Designing a minibinder against LYR motif-containing protein 4

The target is LYR motif-containing protein 4 from Mesangiospermae.

Target sequence: MASTPSKSQILSLFRSLLRTARDFSDYNIREYTKRRTIDGFRHNRHVSDPSSIAAAYSDAESQLQIARRQVIVYSLYVPKLKSVMEIKHA

Starting binder: PPFPPFSAEGALDRGASLVAQIIKAMFSAEELEETLETEEFGEDDEDFREMLEIFRAEAVREEAAAQ

All structures here are computed rather than measured, so read every effect on binding as a prediction.

Round 1. The starting binder is our first reference. Its L18 rests against target A56, D59 and A60, and its E31 forms a salt bridge with target K7. Imagine mutating L to Q at position 18 and E to T at position 31. How would affinity compare?

Result: Predicted affinity is comparable, and the reference stays. Q18 hydrogen bonds to target D59 and the A60 backbone, while T31 touches target K7 without a charge pair. The new polar contacts may offset those lost.

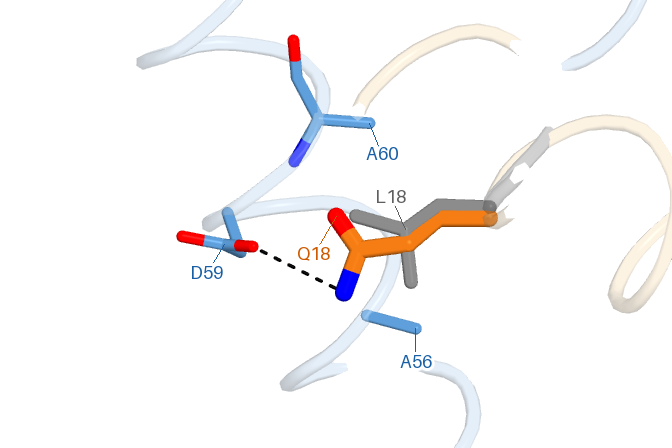
L to Q at position 18 near target A56, D59 and A60, with the old side chain gray, the new one orange and target residues blue. Throughout, dashed lines are the polar contacts of just the one model drawn; only those that persist from model to model count as bonds in the text.

Round 2. Binder E9 touches target Y32, and binder T35 touches target L11. Is E to L at position 9, with T to N at position 35, enhancing, neutral or detrimental?

Result: Neutral in the prediction, so neither is kept. Both contacts survive, and L9 also reaches target I29, without evident benefit.

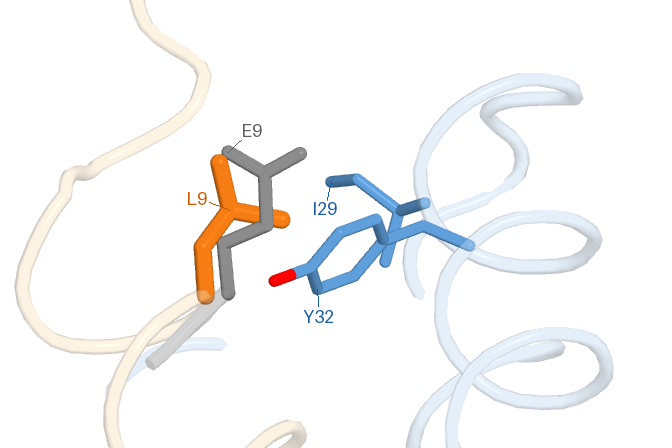
E to L at position 9, beside target I29 and Y32.

Round 3. Binder E9 lies against target Y32, and binder A11 against target Q63, I66 and A67. Is E to K at position 9, with A to H at position 11, a downgrade?

Result: No, a predicted lateral move, and the reference stands. K9 still meets target Y32. H11 hydrogen bonds to target Q63 and touches I66 but leaves A67. Binder D13 loses its salt bridge to target R36, so gains and losses may cancel.

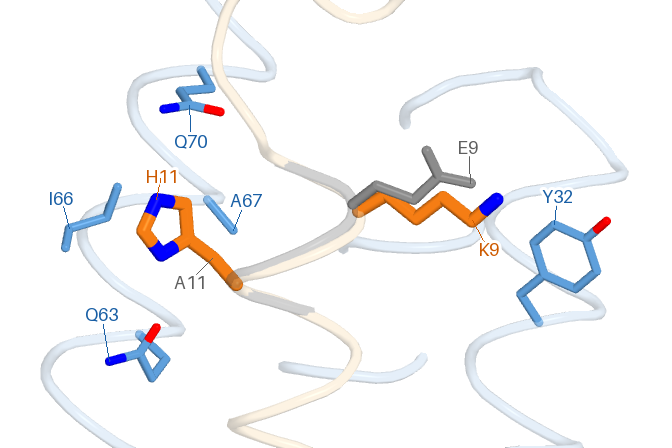
A to H at position 11 and E to K at position 9, with target Y32, Q63, I66, A67 and Q70.

Round 4. Binder A8, in the first helix, contacts target F24 and Q70. Binder D44, in a loop, touches target R19 and pairs with R22. Is binding preserved with A to P at position 8 and D to E at position 44?

Result: Predicted binding is preserved and improved, and this variant becomes the reference. P8 nestles against target F24, I29 and Y74, while the longer E44 shifts its salt bridge to target R19. Proline's nonpolar ring plausibly suits that hydrophobic patch, but either mutation could be responsible.

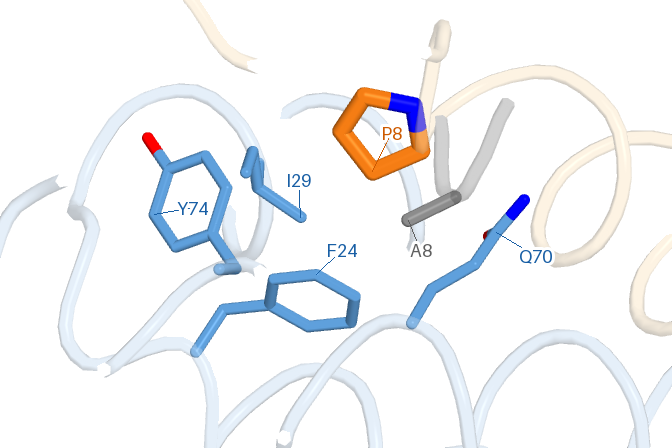
A to P at position 8, among target F24, I29, Q70 and Y74.

Round 5. In the new reference, binder P5 touches target Y77, and binder L12 meets target A21, F24 and A67. Imagine P to R at position 5 and L to I at position 12. How would affinity compare?

Result: Roughly unchanged in the model, so neither carries forward. R5 finds no lasting partner, and I12 contacts target T20, A21 and A67. Isoleucine probably supplies similar hydrophobic bulk.

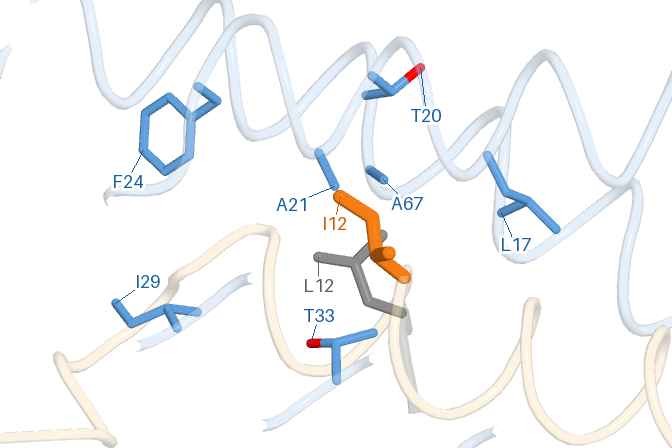
L to I at position 12, with target residues including T20, A21, F24 and A67.

Round 6. Binder E39, in a loop, lies along target R15 and forms a salt bridge with it. How would you classify E to W at position 39: enhancing, neutral or detrimental?

Result: Predicted to be neutral, and not kept. W39 leans on target L11 and R15, while binder D45 loses its bridge to target R19. The broad ring may make up for the missing charge pairs.

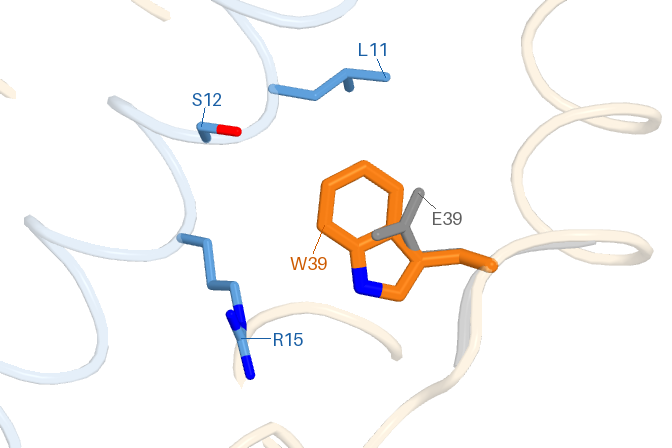
E to W at position 39, near target L11, S12 and R15.

Round 7. Binder P8 contacts target F24, I29 and Y74, and binder D47 forms salt bridges with target R30 and K34. Should P to Y at position 8, with D to S at position 47, count as a downgrade?

Result: No, it is computed to be about level, and the reference stays. Y8 retains proline's partners and adds target Q70. S47 touches target L18 and K34 without salt bridges. Either those bridges matter little or the tyrosine compensates.

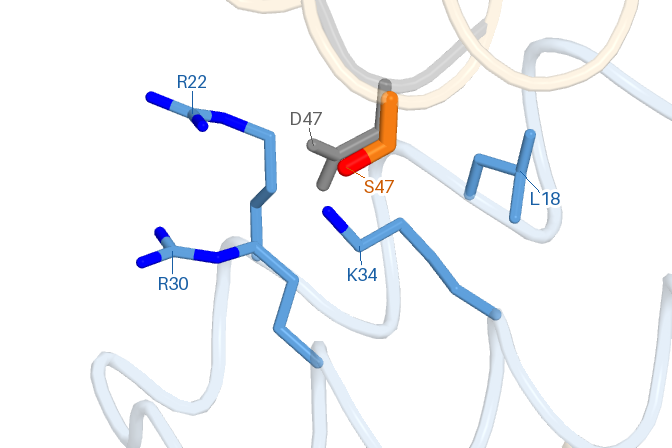
D to S at position 47, with target L18, R22, R30 and K34.

Round 8. Binder L18 sits against target A56, D59 and A60, and binder I23 against target I10 and F14. Does binding survive L to K at position 18 and I to M at position 23?

Result: Yes, predicted binding is essentially preserved, though neither is adopted. K18 keeps the same neighbors, perhaps because its hydrocarbon stem stands in for leucine. M23 extends to target L11 and F41 as well, with no net gain for the pair.

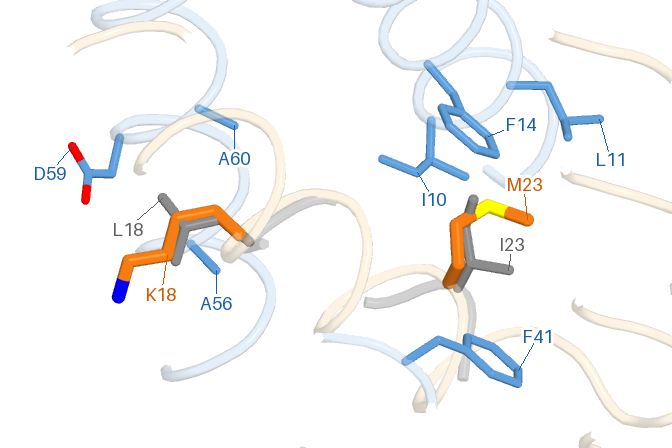
I to M at position 23 and L to K at position 18, with target I10, L11, F14, F41, A56, D59 and A60.

Round 9. Binder Q21 touches target V47, and binder I23 meets target I10 and F14. Picture Q to E at position 21 and I to V at position 23. Where would affinity stand?

Result: Modeled affinity is comparable, leaving the reference in place. E21 contacts target N44 and V47. The smaller V23 retains only target F14, suggesting some latitude in size here.

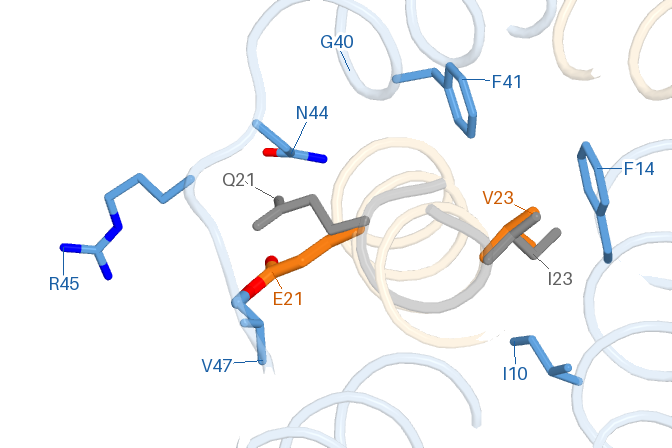
Q to E at position 21 and I to V at position 23, with target residues including I10, F14, N44 and V47.

Round 10. Binder E9 rests on target Y32. Is E to M at position 9 enhancing, neutral or detrimental?

Result: The computed effect is neutral, and E9 stays. Like leucine earlier, methionine touches target I29 and Y32. Extra nonpolar contact here seems to bring little.

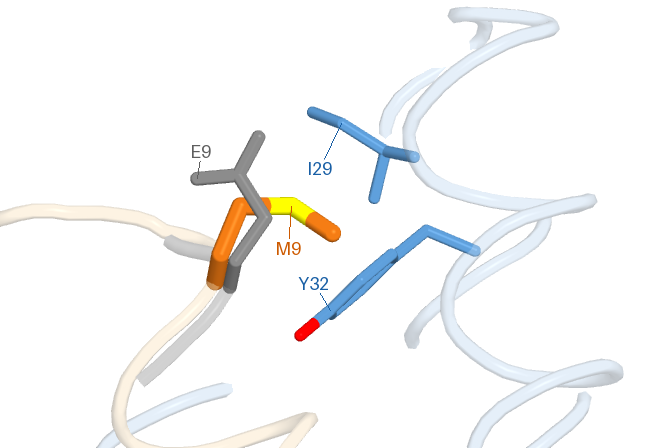
E to M at position 9, beside target I29 and Y32.

Round 11. Binder L18 contacts target A56, D59 and A60. Would L to W at position 18 be a downgrade?

Result: No, a sideways step in the prediction, and it is not kept. W18 holds those contacts, reaches target V47 and hydrogen bonds to D59. The contacts do not explain why this brings no gain.

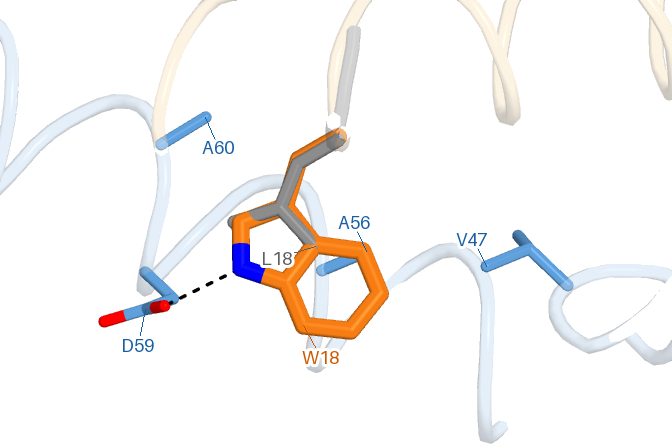
L to W at position 18, with target V47, A56, D59 and A60.

Round 12. Binder E39 lies against target R15 and pairs with its charge. Is binding preserved with E to D at position 39?

Result: Yes, it is expected to hold about steady, and the reference is unchanged. The shorter D39 gives up the snug contact with target R15 but keeps the salt bridge, which may suffice.

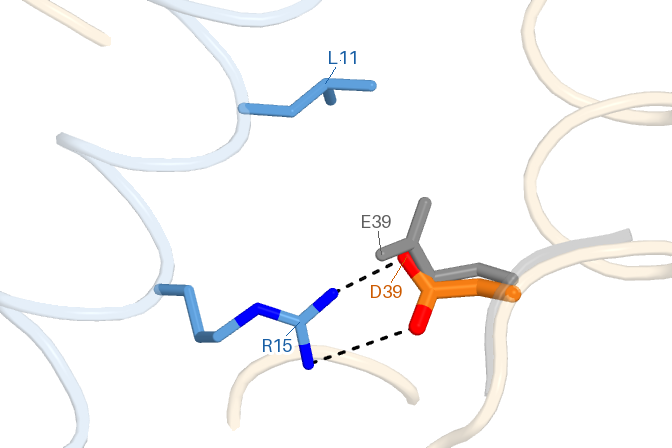
E to D at position 39, near target L11 and R15.

Round 13. Binder E39 still forms its salt bridge with target R15. Imagine E to F at position 39. How would affinity compare?

Result: Predicted affinity is roughly unchanged, so E39 remains. F39 lies against target R15 with no charge pair. Acidic and aromatic side chains apparently serve about equally here.

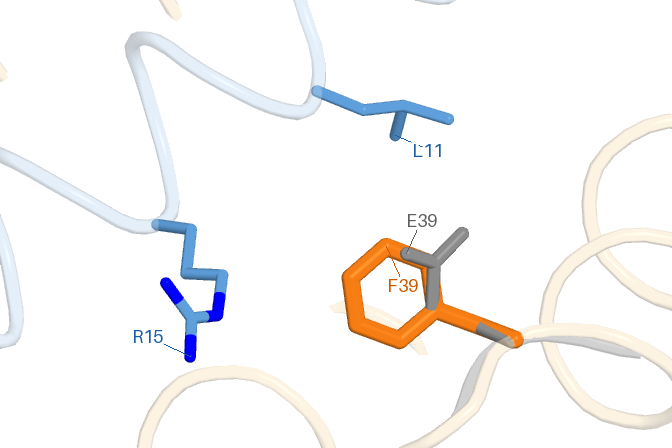
E to F at position 39, near target L11 and R15.

Round 14. Binder T35, in the second helix, touches target L11. Would you call T to R at position 35 enhancing, neutral or detrimental?

Result: Neutral as modeled, and not carried forward. R35 touches target L11 just as threonine and asparagine do, so this contact seems undemanding.

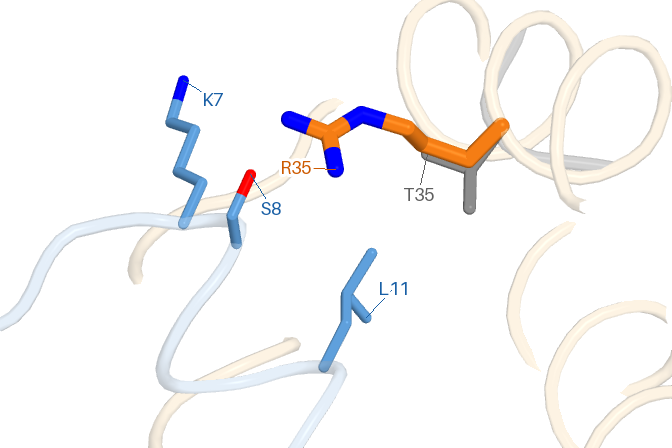
T to R at position 35, with target K7, S8 and L11.

Round 15. In the binder's third helix, F55 contacts target F14, T37 and F41, while binder E62 has no consistent partner on the target. Is F to K at position 55, with E to M at position 62, a downgrade?

Result: Yes, a large predicted downgrade, and both are discarded. K55 retains only target F41, and M62 makes no lasting contact. The likely cause is replacing an aromatic ring with a charge in a largely hydrophobic patch, although neither mutation is tested alone.

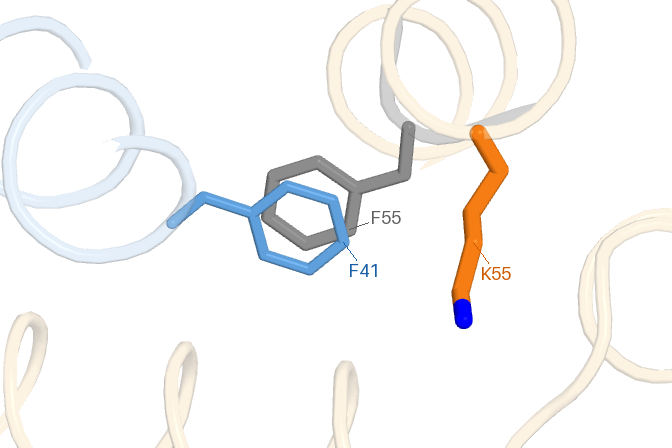
F to K at position 55 beside target F41, with the old binder overlaid on the new pose.

Round 16. Binder A11, in the first helix, sits against target Q63, I66 and A67. Is binding preserved with A to R at position 11?

Result: Preserved and improved in the prediction, making this the reference. R11 keeps those contacts and hydrogen bonds to target Q63 and Q70. The backbone of binder F6 also bonds to target Q70. Arginine's length probably lets it cover the nonpolar surface and link the glutamines, which histidine does not manage in round 3.

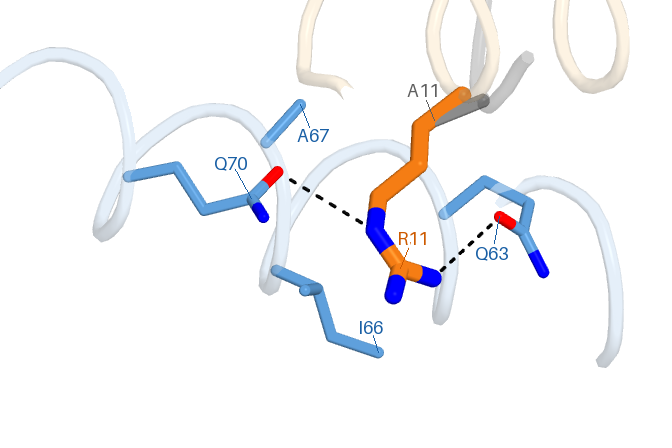
A to R at position 11, with target Q63, I66, A67 and Q70.

The best design overall carries A to P at position 8, A to R at position 11 and D to E at position 44. It is predicted to bind better than the start, with a confidently modeled interface.

Final binder: PPFPPFSPEGRLDRGASLVAQIIKAMFSAEELEETLETEEFGEEDEDFREMLEIFRAEAVREEAAAQ

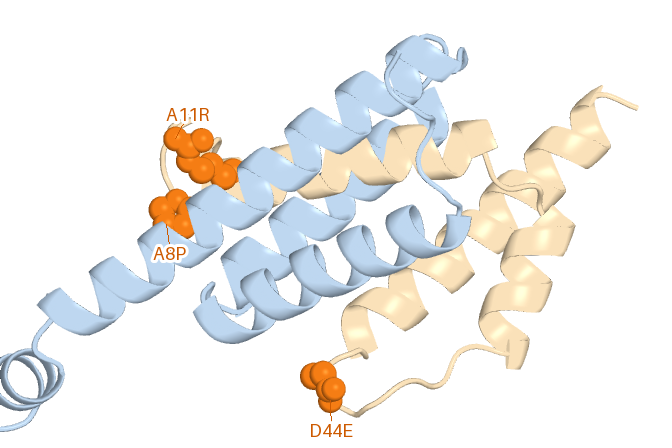
The final complex, with the target pale blue, the binder pale orange and side chains that differ from the start as orange spheres.

What does this target want? The predictions favor a hydrophobic core, with binder V19, I23, F48, M51, L52 and F55 gathered around target F14. Much of that core is untested, but an aromatic ring at position 55 looks worth keeping. Around it, binder acids at positions 31, 39, 44 to 47, 50 and 58 meet the target's lysines and arginines, though the charges at 31, 39 and 47 appear replaceable.

The clearest predicted gain comes from a long hydrogen bond donor, arginine, at binder position 11, reaching target Q63 and Q70. Proline at binder position 8 and glutamate at 44 are favored as a pair. Binder positions 12 and 23 tolerate the nonpolar alternatives tried, while 9, 18, 35 and 39 accept varied chemistry without improving. The predictions argue against adding bulk merely to make more contacts, and above all against trading the ring at position 55 for a charged side chain.